An arginine stands at the rim of a pocket lined by phenylalanines, a methionine and a histidine. This is the site on the target, a eukaryotic peptidyl-prolyl cis-trans isomerase, against which an 80-residue helical minibinder is modelled. All structures and binding outcomes here are computational predictions, and none has been measured.

Target: MSRVFFDITQSGSSLGRIEFLLYDKVVPRTAKNFQQLCETKMYKNSKFHRVIKSFMIQGGDYTNHNGTGGRSIYGEKFNDENFDLKHDKPFLLSMANAGRNTNGSQFFITTVNTPHLNGKHVVFGEVTSGMDVVRKIEGTQTDRSDKPLADVIVSDCGNL

Starting binder: MKEELSDDELLDILQEELREDIPIPDDFDDYAEFFSEAFKVMRIINKRDPGDIEKMREVLREAGGDPEKIKELRKKYEKQ

Computed backbone of the complex, before any changes:
């Protein structure tokens, strides 16, 4: 199973490193997409553009930085691979989308159980280190649209 | 005097209502907006009438999973 990382900054200061384990054996296409976007530094300088306390933190829009963009390594979008894995704990990686079969590069990291998303979003990995960094991001101040008041930036990403 | 419910308790209430009666938007942006607005309304109710779970459930059922409806209800409660 692939291992990747994000280094996180806010207001020029490091919040720490998040490390992920990707579930290549269960969702190889979805895992490969995220791994390649990390390896090729596409997520570098992207933001966590939506943060909702008691739910999740969302990022991965490396083209528009506001939730309207991003692309997969396969093209603009790719199909939902399967829904075998469930949103049954915090600190899972799952694909954001605009409905069925619209996976691009945007993802979210859960901070609670989100079972209502089962069958609608493809779970493809988990946080293995830096849960405290995820909690720091979750706790950041946000505007009325859940956008962090100070940008939370992936300052670097890659393979472990 | 009743105490305000914790965020974990509010989450449990929201998740129960979503499981039983409320259709979940397919679009993640719509779901996230609904969730965020619903939590805001629940927190307003919780502060004003600590522990009034039935009021929270009534508002969630009235909204029916619609982000625009729950936003209208949030604005209504903010004005009281």
């Amino acid at each position: 199973m692939s291992r990747v990382f994000f280094d996180i900054t806010q207001s020029g200061s490091s919040l720490g490193r998040i490390e992920f384990l990707l579930y290549d054996k269960v969702v190889p296409r979805t895992a490969k997409n995220f791994q390649q976007l990390c390896e090729t530094k596409m997520y570098k300088n992207s933001k966590f553009h939506r943060v909702i306390k008691s739910f999740m933190i969302q990022g991965g829009d490396y083209t528009n930085h506001n939730g309207t963009g991003g692309r997969s390594i396969y093209g603009e979008k790719f199909n939902d691979e399967n829904f075998d894995l469930k949103h049954d704990k915090p600190f899972l990686l799952s694909m954001a989308n605009a409905g069925r079969n619209t996976n691009g590069s945007q993802f979210f990291i859960t901070t609670v159980n989100t079972p209502h998303l089962n069958g609608k979003h493809v779970v493809f990995g988990e946080v293995t280190s830096g849960m405290d960094v995820v909690r720091k991001i979750e706790g950041t101040q946000t505007d009325r649209s859940d956008k962090p008041l100070a940008d939370v930036i992936v300052s670097d990403c890659g393979n472990l | 005097m009743k105490e305000e419910l914790s965020d974990d308790e509010l989450l449990d209430i929201l998740q129960e209502e979503l499981r039983e009666d409320i259709p979940i938007p397919d679009d993640f942006d719509d779901y996230a907006e609904f969730f965020s607005e619903a939590f805001k309304v629940m927190r307003i109710i919780n502060k004003r009438d600590p522990g009034d779970i039935e009021k929270m459930r009534e508002v969630l059922r009235e909204a029916g999973g619609d982000p625009e409806k729950i936003k209208e209800l949030r604005k209504k409660y903010e004005k009281q």

At the start, binder F28 sits among target F55, M56, Q58, A96, F108 and H121, while binder D29 forms a salt bridge with the target's rim arginine, R50. Both belong to helix 2. Helix 1 and the following loop gather around target H116. Each variant mutates the running best, initially this binder.

With L11Q and F35Y, predicted binding is reduced. Both new side chains hydrogen-bond to the backbone of target S54, and Q11 keeps the contact with target V112, but position 35 loses target I52. The polar groups may not repay the cost of shedding water.

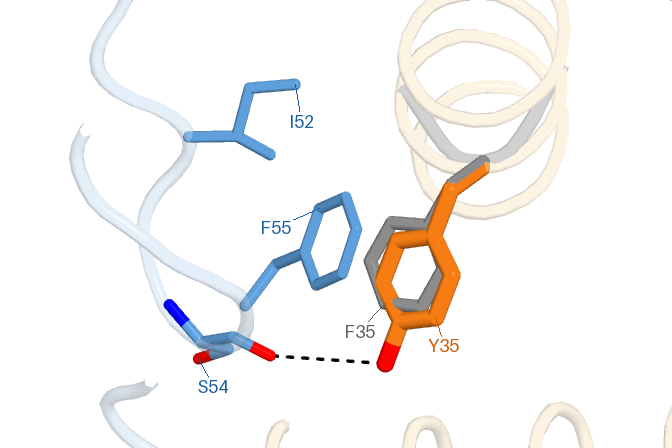
F35Y near target I52, S54 and F55, with the old side chain gray, the new one orange and target residues blue. The close-ups each come from a single predicted structure, whose polar contacts are dashed; the text counts only contacts that most of the models share.

D26N, D27H and F28M come out far behind in the prediction, with no reliable placement of the binder. Originally, loop residues D26 and D27 meet target K120 and A98. Losing the pocket's aromatic ring is a plausible cause, though the K120 salt bridge also loses its acid.

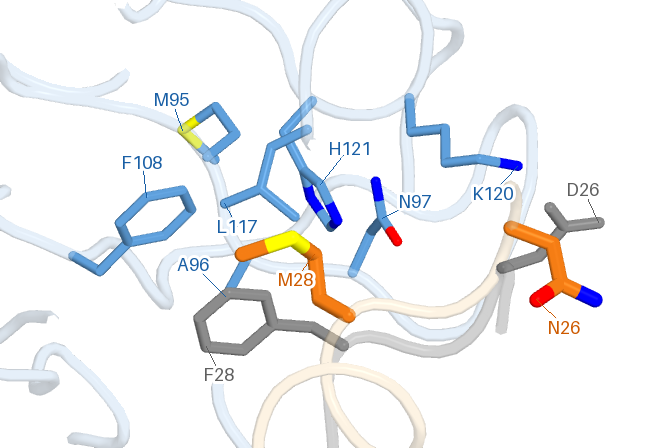
F28M and D26N laid onto the earlier pose, near target F108, K120 and H121.

R19N with I24D is predicted to weaken binding greatly, and the pose is uncertain. Binder R19 only grazes target H116, whereas I24 rests against target H116 and K120, so putting a charge at that hydrophobic loop position seems the likelier problem.

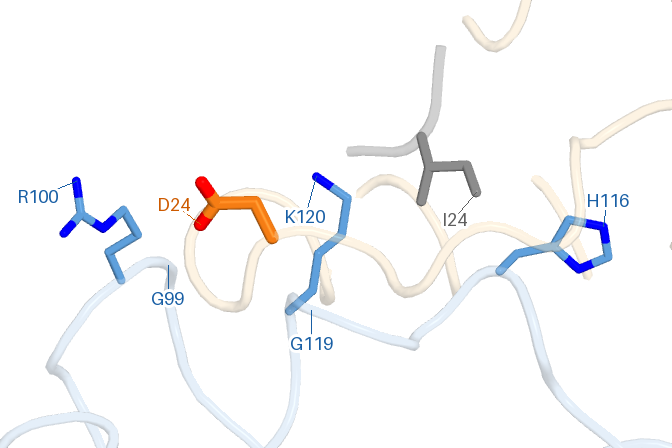
I24D laid onto the earlier pose, near target H116 and K120.

For L18K, F28Y and A32G, the predicted effect is strongly negative, and no dependable pose emerges. Lysine replaces a leucine lying against target H116, tyrosine adds a hydroxyl the pocket may not accommodate, and glycine removes the methyl touching target R50. Any could contribute.

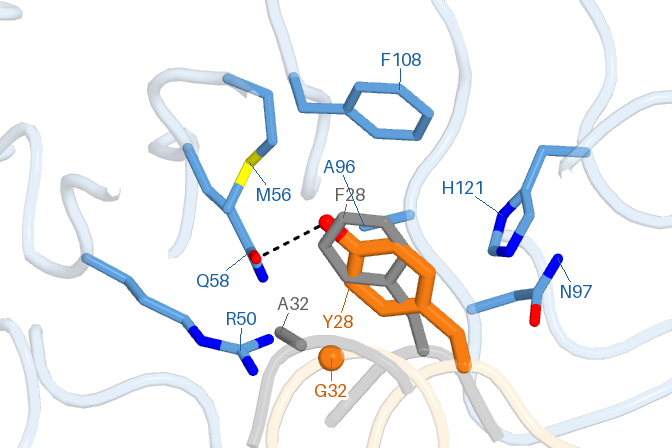
F28Y and A32G with target R50, M56, F108 and H121.

Predicted binding is sharply reduced by I24M, Y31L and F35Y. Position 24 loses target K120, position 35 loses target I52, and binder K40 gives up its hydrogen bond to the target R144 backbone. L31 still reaches target F55 and L117, as tyrosine does. Scattered losses may add up.

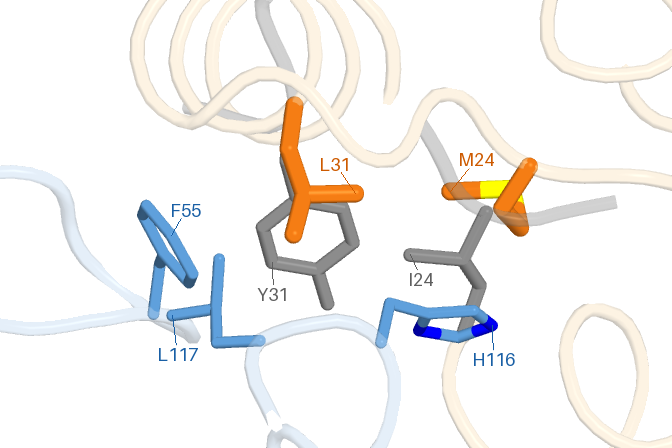
I24M and Y31L near target F55, H116 and L117, with the old binder laid onto the new pose.

D26E, D30E and Y31F come out ahead in the prediction and become the running best. In helix 2, F31 adds target H116 to its contacts with F55 and L117, suggesting that a plain ring suits this patch. Binder D29 gains a hydrogen bond to target Q58, while position 30 stays off the interface. E26 gives up the salt bridge to target K120, and F35 loses target I52. No single mutation can be credited.

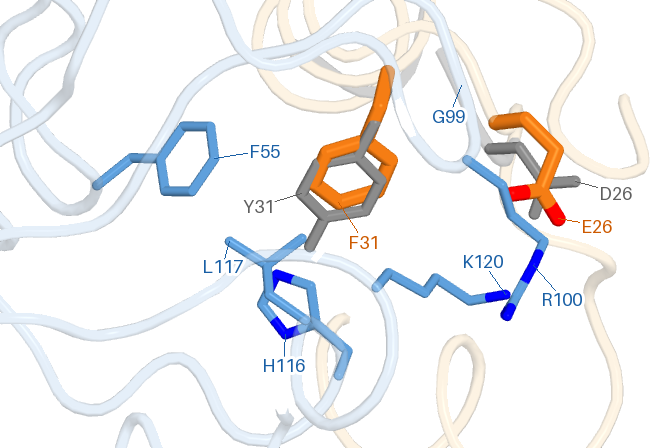
Y31F and D26E with target F55, H116, L117 and K120.

R19N, F28R and D29Q are predicted to weaken binding severely, leaving no trustworthy pose. Arginine would bring a charge into the largely nonpolar pocket, and glutamine cannot keep the salt bridge to target R50. The glancing contact of R19 with target P115 probably matters less.

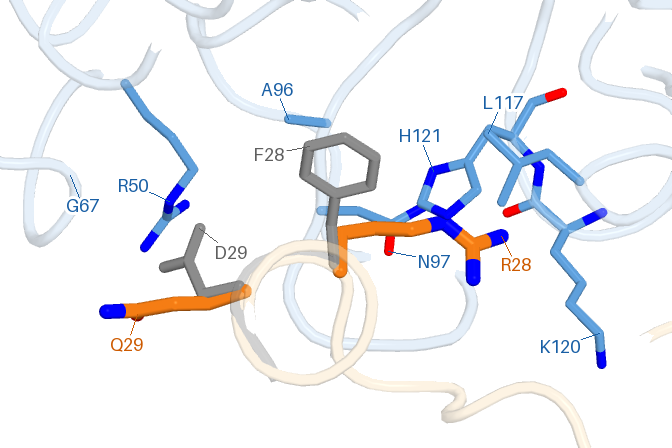
F28R and D29Q laid onto the earlier pose, near target R50, N97 and H121.

The predicted effect of E26W, F28L and E37F is strongly negative. L28 stays in the pocket but loses target Q58, A96 and the backbone hydrogen bond to N97. The binder shifts, shedding contacts at L11, I24 and D27, and neither new aromatic finds a firm partner. Hydrophobicity alone appears insufficient at position 28.

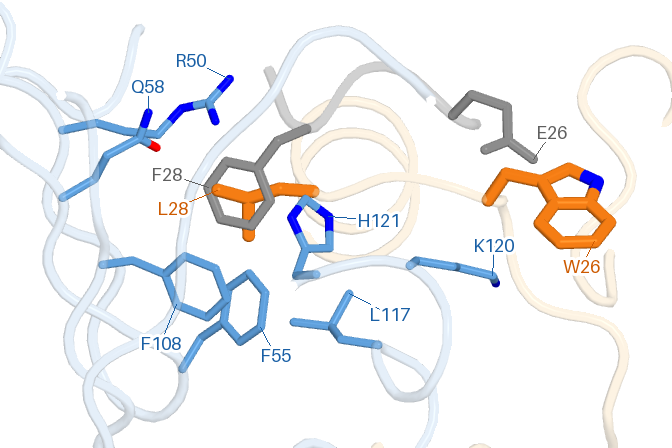
F28L and E26W with target F55, F108, K120 and H121.

D27Q and S36L fall far behind in the prediction, without a credible pose. In the running best, D27 touches target A98, and S36 lies against target I52 while hydrogen-bonding to D146. Leucine cannot make that bond and may crowd the site, though its effect is not isolated.

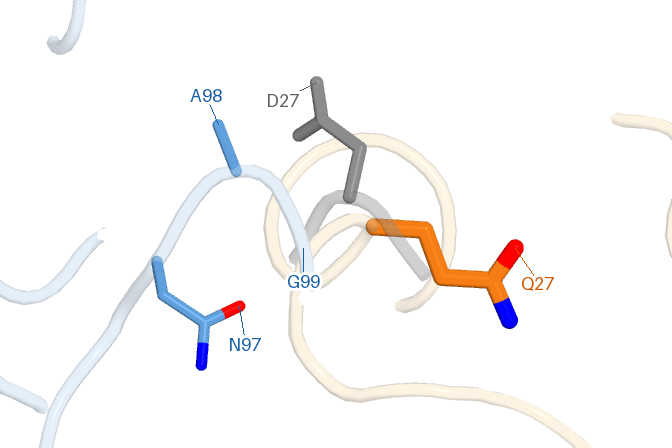
D27Q laid onto the earlier pose, near target N97, A98 and G99.

With Q15N, R19Y and A32V, predicted binding is much reduced. V32 extends beyond target R50 to I52, F55 and M56, while binder F28 loses target F55, M56 and its N97 hydrogen bond. Valine seems to compete with the ring for space. The shorter N15 also loses its hydrogen bond to the target N113 backbone, although Y19 settles against target P115.

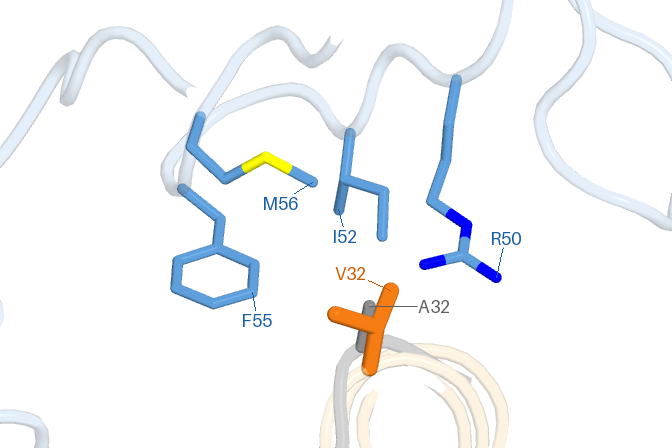
A32V with target R50, I52, F55 and M56.

F35R with E37D has a large negative predicted effect, and the binder's placement is unresolved. E37 only brushes target R144, so suspicion falls on putting a charge where F35 meets the ring of target F55.

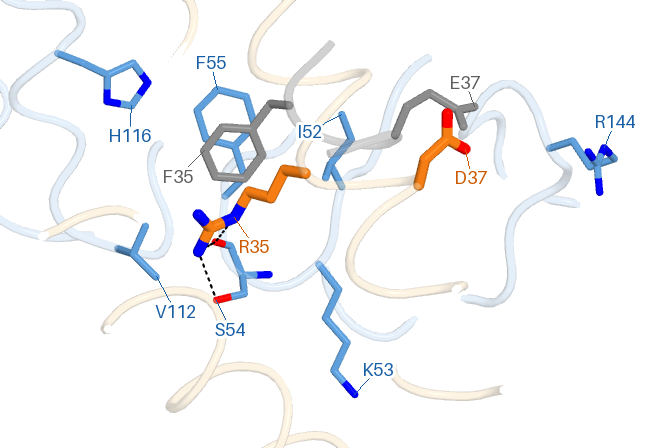
F35R and E37D with target I52, F55 and R144.

F31R, F35N and K40N are predicted to weaken binding greatly. The new contacts cannot be read reliably, but the variant removes both of these rings from target F55 and the lysine that bonds to the target R144 backbone. Polar replacements probably cover that aromatic surface poorly.

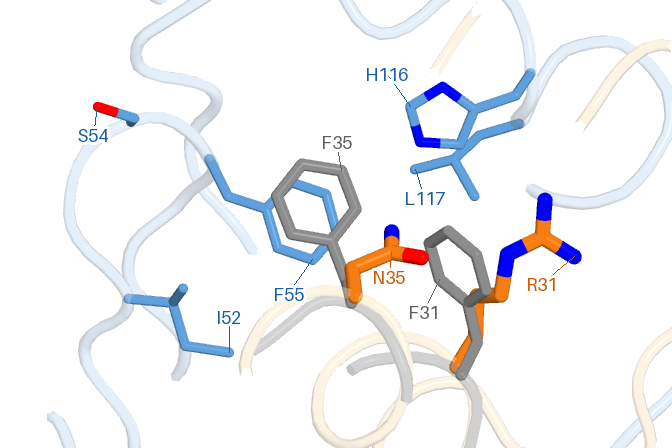
F31R and F35N laid onto the earlier pose, near target F55, H116 and L117.

With D7E and R19M in helix 1, predicted binding is improved, and both are carried forward. Where arginine skims target P115, methionine lies against P115 and H116. Position 7 has no lasting contact either way, so the gain probably comes from a flexible nonpolar chain covering those rings.

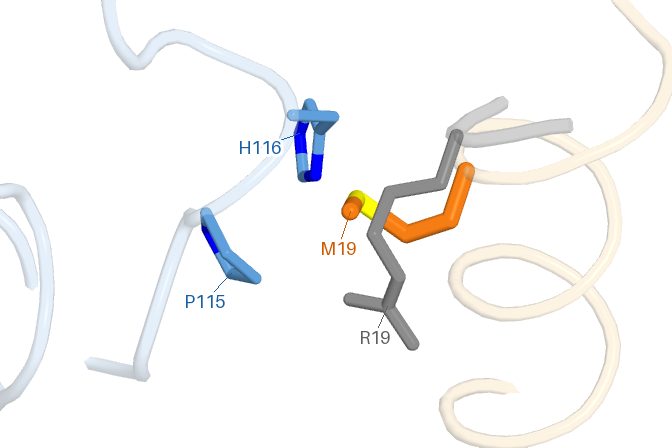
R19M with target P115 and H116.

K55L, K75E and K79A leave predicted binding essentially unchanged. These positions in binder helices 3 and 4 have no persistent target contact before or after, and the running best stays.

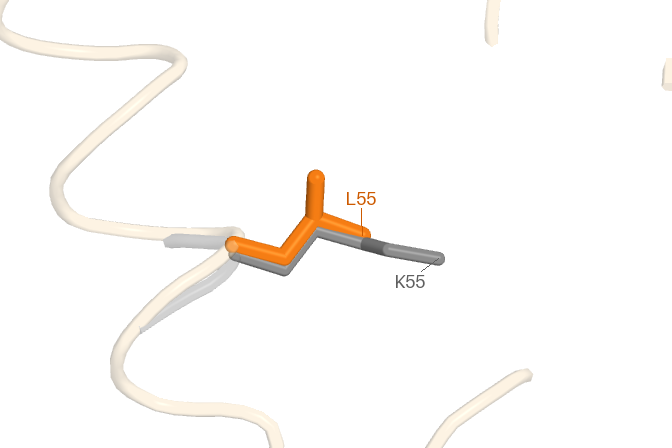
Binder K55L, with no target residue close enough to draw.

Q15N and S36A come out behind in the prediction. N15 again fails to bond to the target N113 backbone and loosens against H116. A36 still touches target I52 but lacks the hydroxyl for D146. Either lost hydrogen bond could matter.

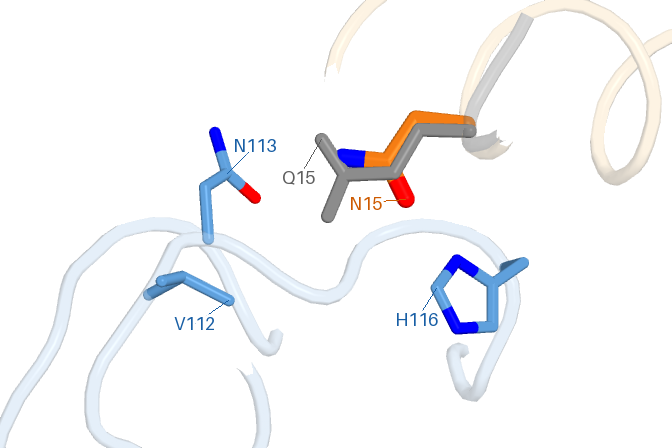
Q15N with target V112, N113 and H116.

For L18S, D29G and R74L, the predicted effect is negative. S18 still contacts target H116, and L74 removes a positive charge near target R144. G29, however, forfeits the salt bridge to target R50 and the hydrogen bond to Q58, which is the likeliest cost.

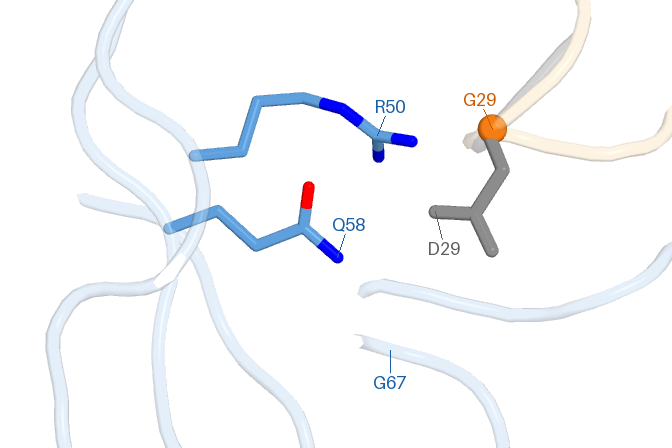
D29G with target R50, Q58 and G67.

I22V, D29N and E30A are predicted to strengthen binding and enter the running best. N29 trades the salt bridge for a hydrogen bond to target R50, keeps Q58 and adds the G67 backbone. Unlike a carboxylate, an amide can donate as well as accept hydrogen bonds. That may explain the gain, since positions 22 and 30 remain off the interface.

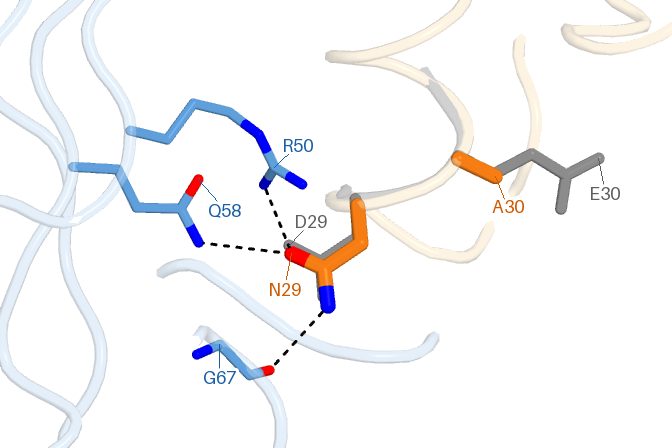
D29N and E30A with target R50, Q58 and G67.

E26M and K40E leave predicted binding greatly reduced. M26 lies against target G99, R100 and K120, but loses the backbone hydrogen bond that E26 now makes to G99. E40 drops the bond to the target R144 backbone and may be repelled by its carbonyl. Binder N29 also loses its close packing against target R50.

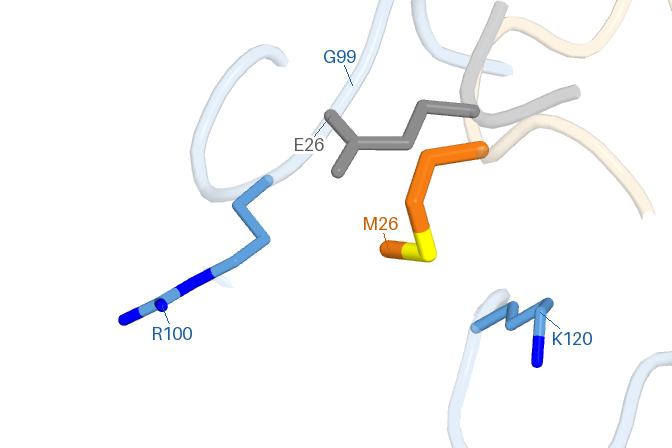
E26M with target G99, R100 and K120.

With A30E and M42L, predicted binding is about the same. Neither helix 2 position engages the target steadily in either form, and the mutations are not kept.

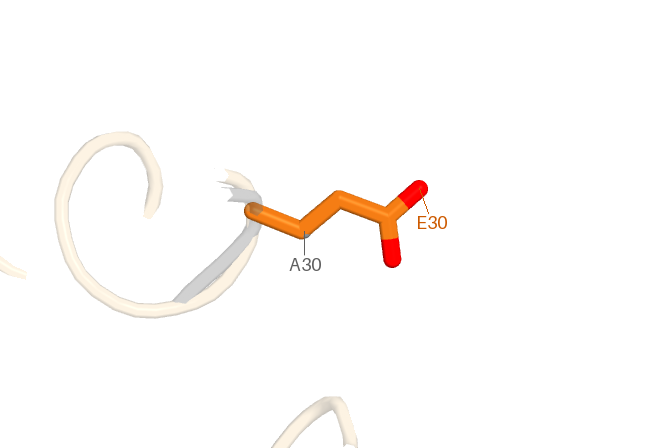
A30E, with no target residue close enough to draw.

The overall best carries D7E, R19M, I22V, D26E, D29N, D30A and Y31F. It comes out far ahead of the start in the prediction, with a confidently modelled interface.

Final binder: MKEELSEDELLDILQEELMEDVPIPEDFNAFAEFFSEAFKVMRIINKRDPGDIEKMREVLREAGGDPEKIKELRKKYEKQ

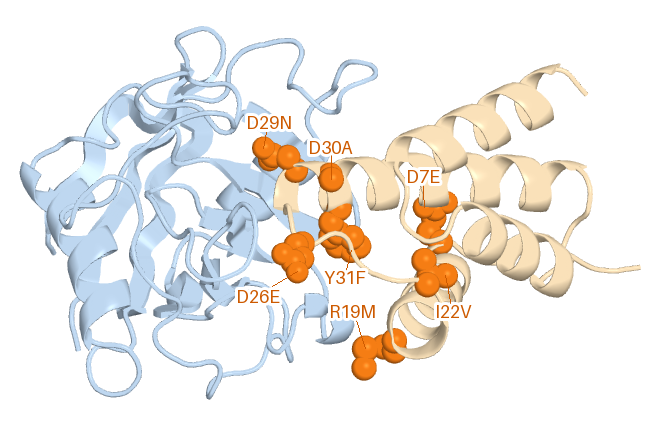
The final complex, with the target pale blue, the binder pale orange and side chains that differ from the start as orange spheres.

The predictions favor a phenylalanine at binder position 28 to fill the pocket, with a small alanine at 32 leaving it room. Plain aromatic rings at 31 and 35 cover target F55, and asparagine at 29 links target R50, Q58 and G67. Around target P115 and H116, they favor nonpolar binder residues L18, M19 and I24. At the edges, binder Q15, S36 and K40 have the reach and donor groups for target N113, D146 and R144, respectively.

Because the mutations come in groups, these preferences are inferences. The changes to avoid are replacing F28, enlarging A32, shortening Q15, stripping the polar groups at 29 or 36, reversing the charge at 40, and putting charges at the hydrophobic positions 24, 31 and 35.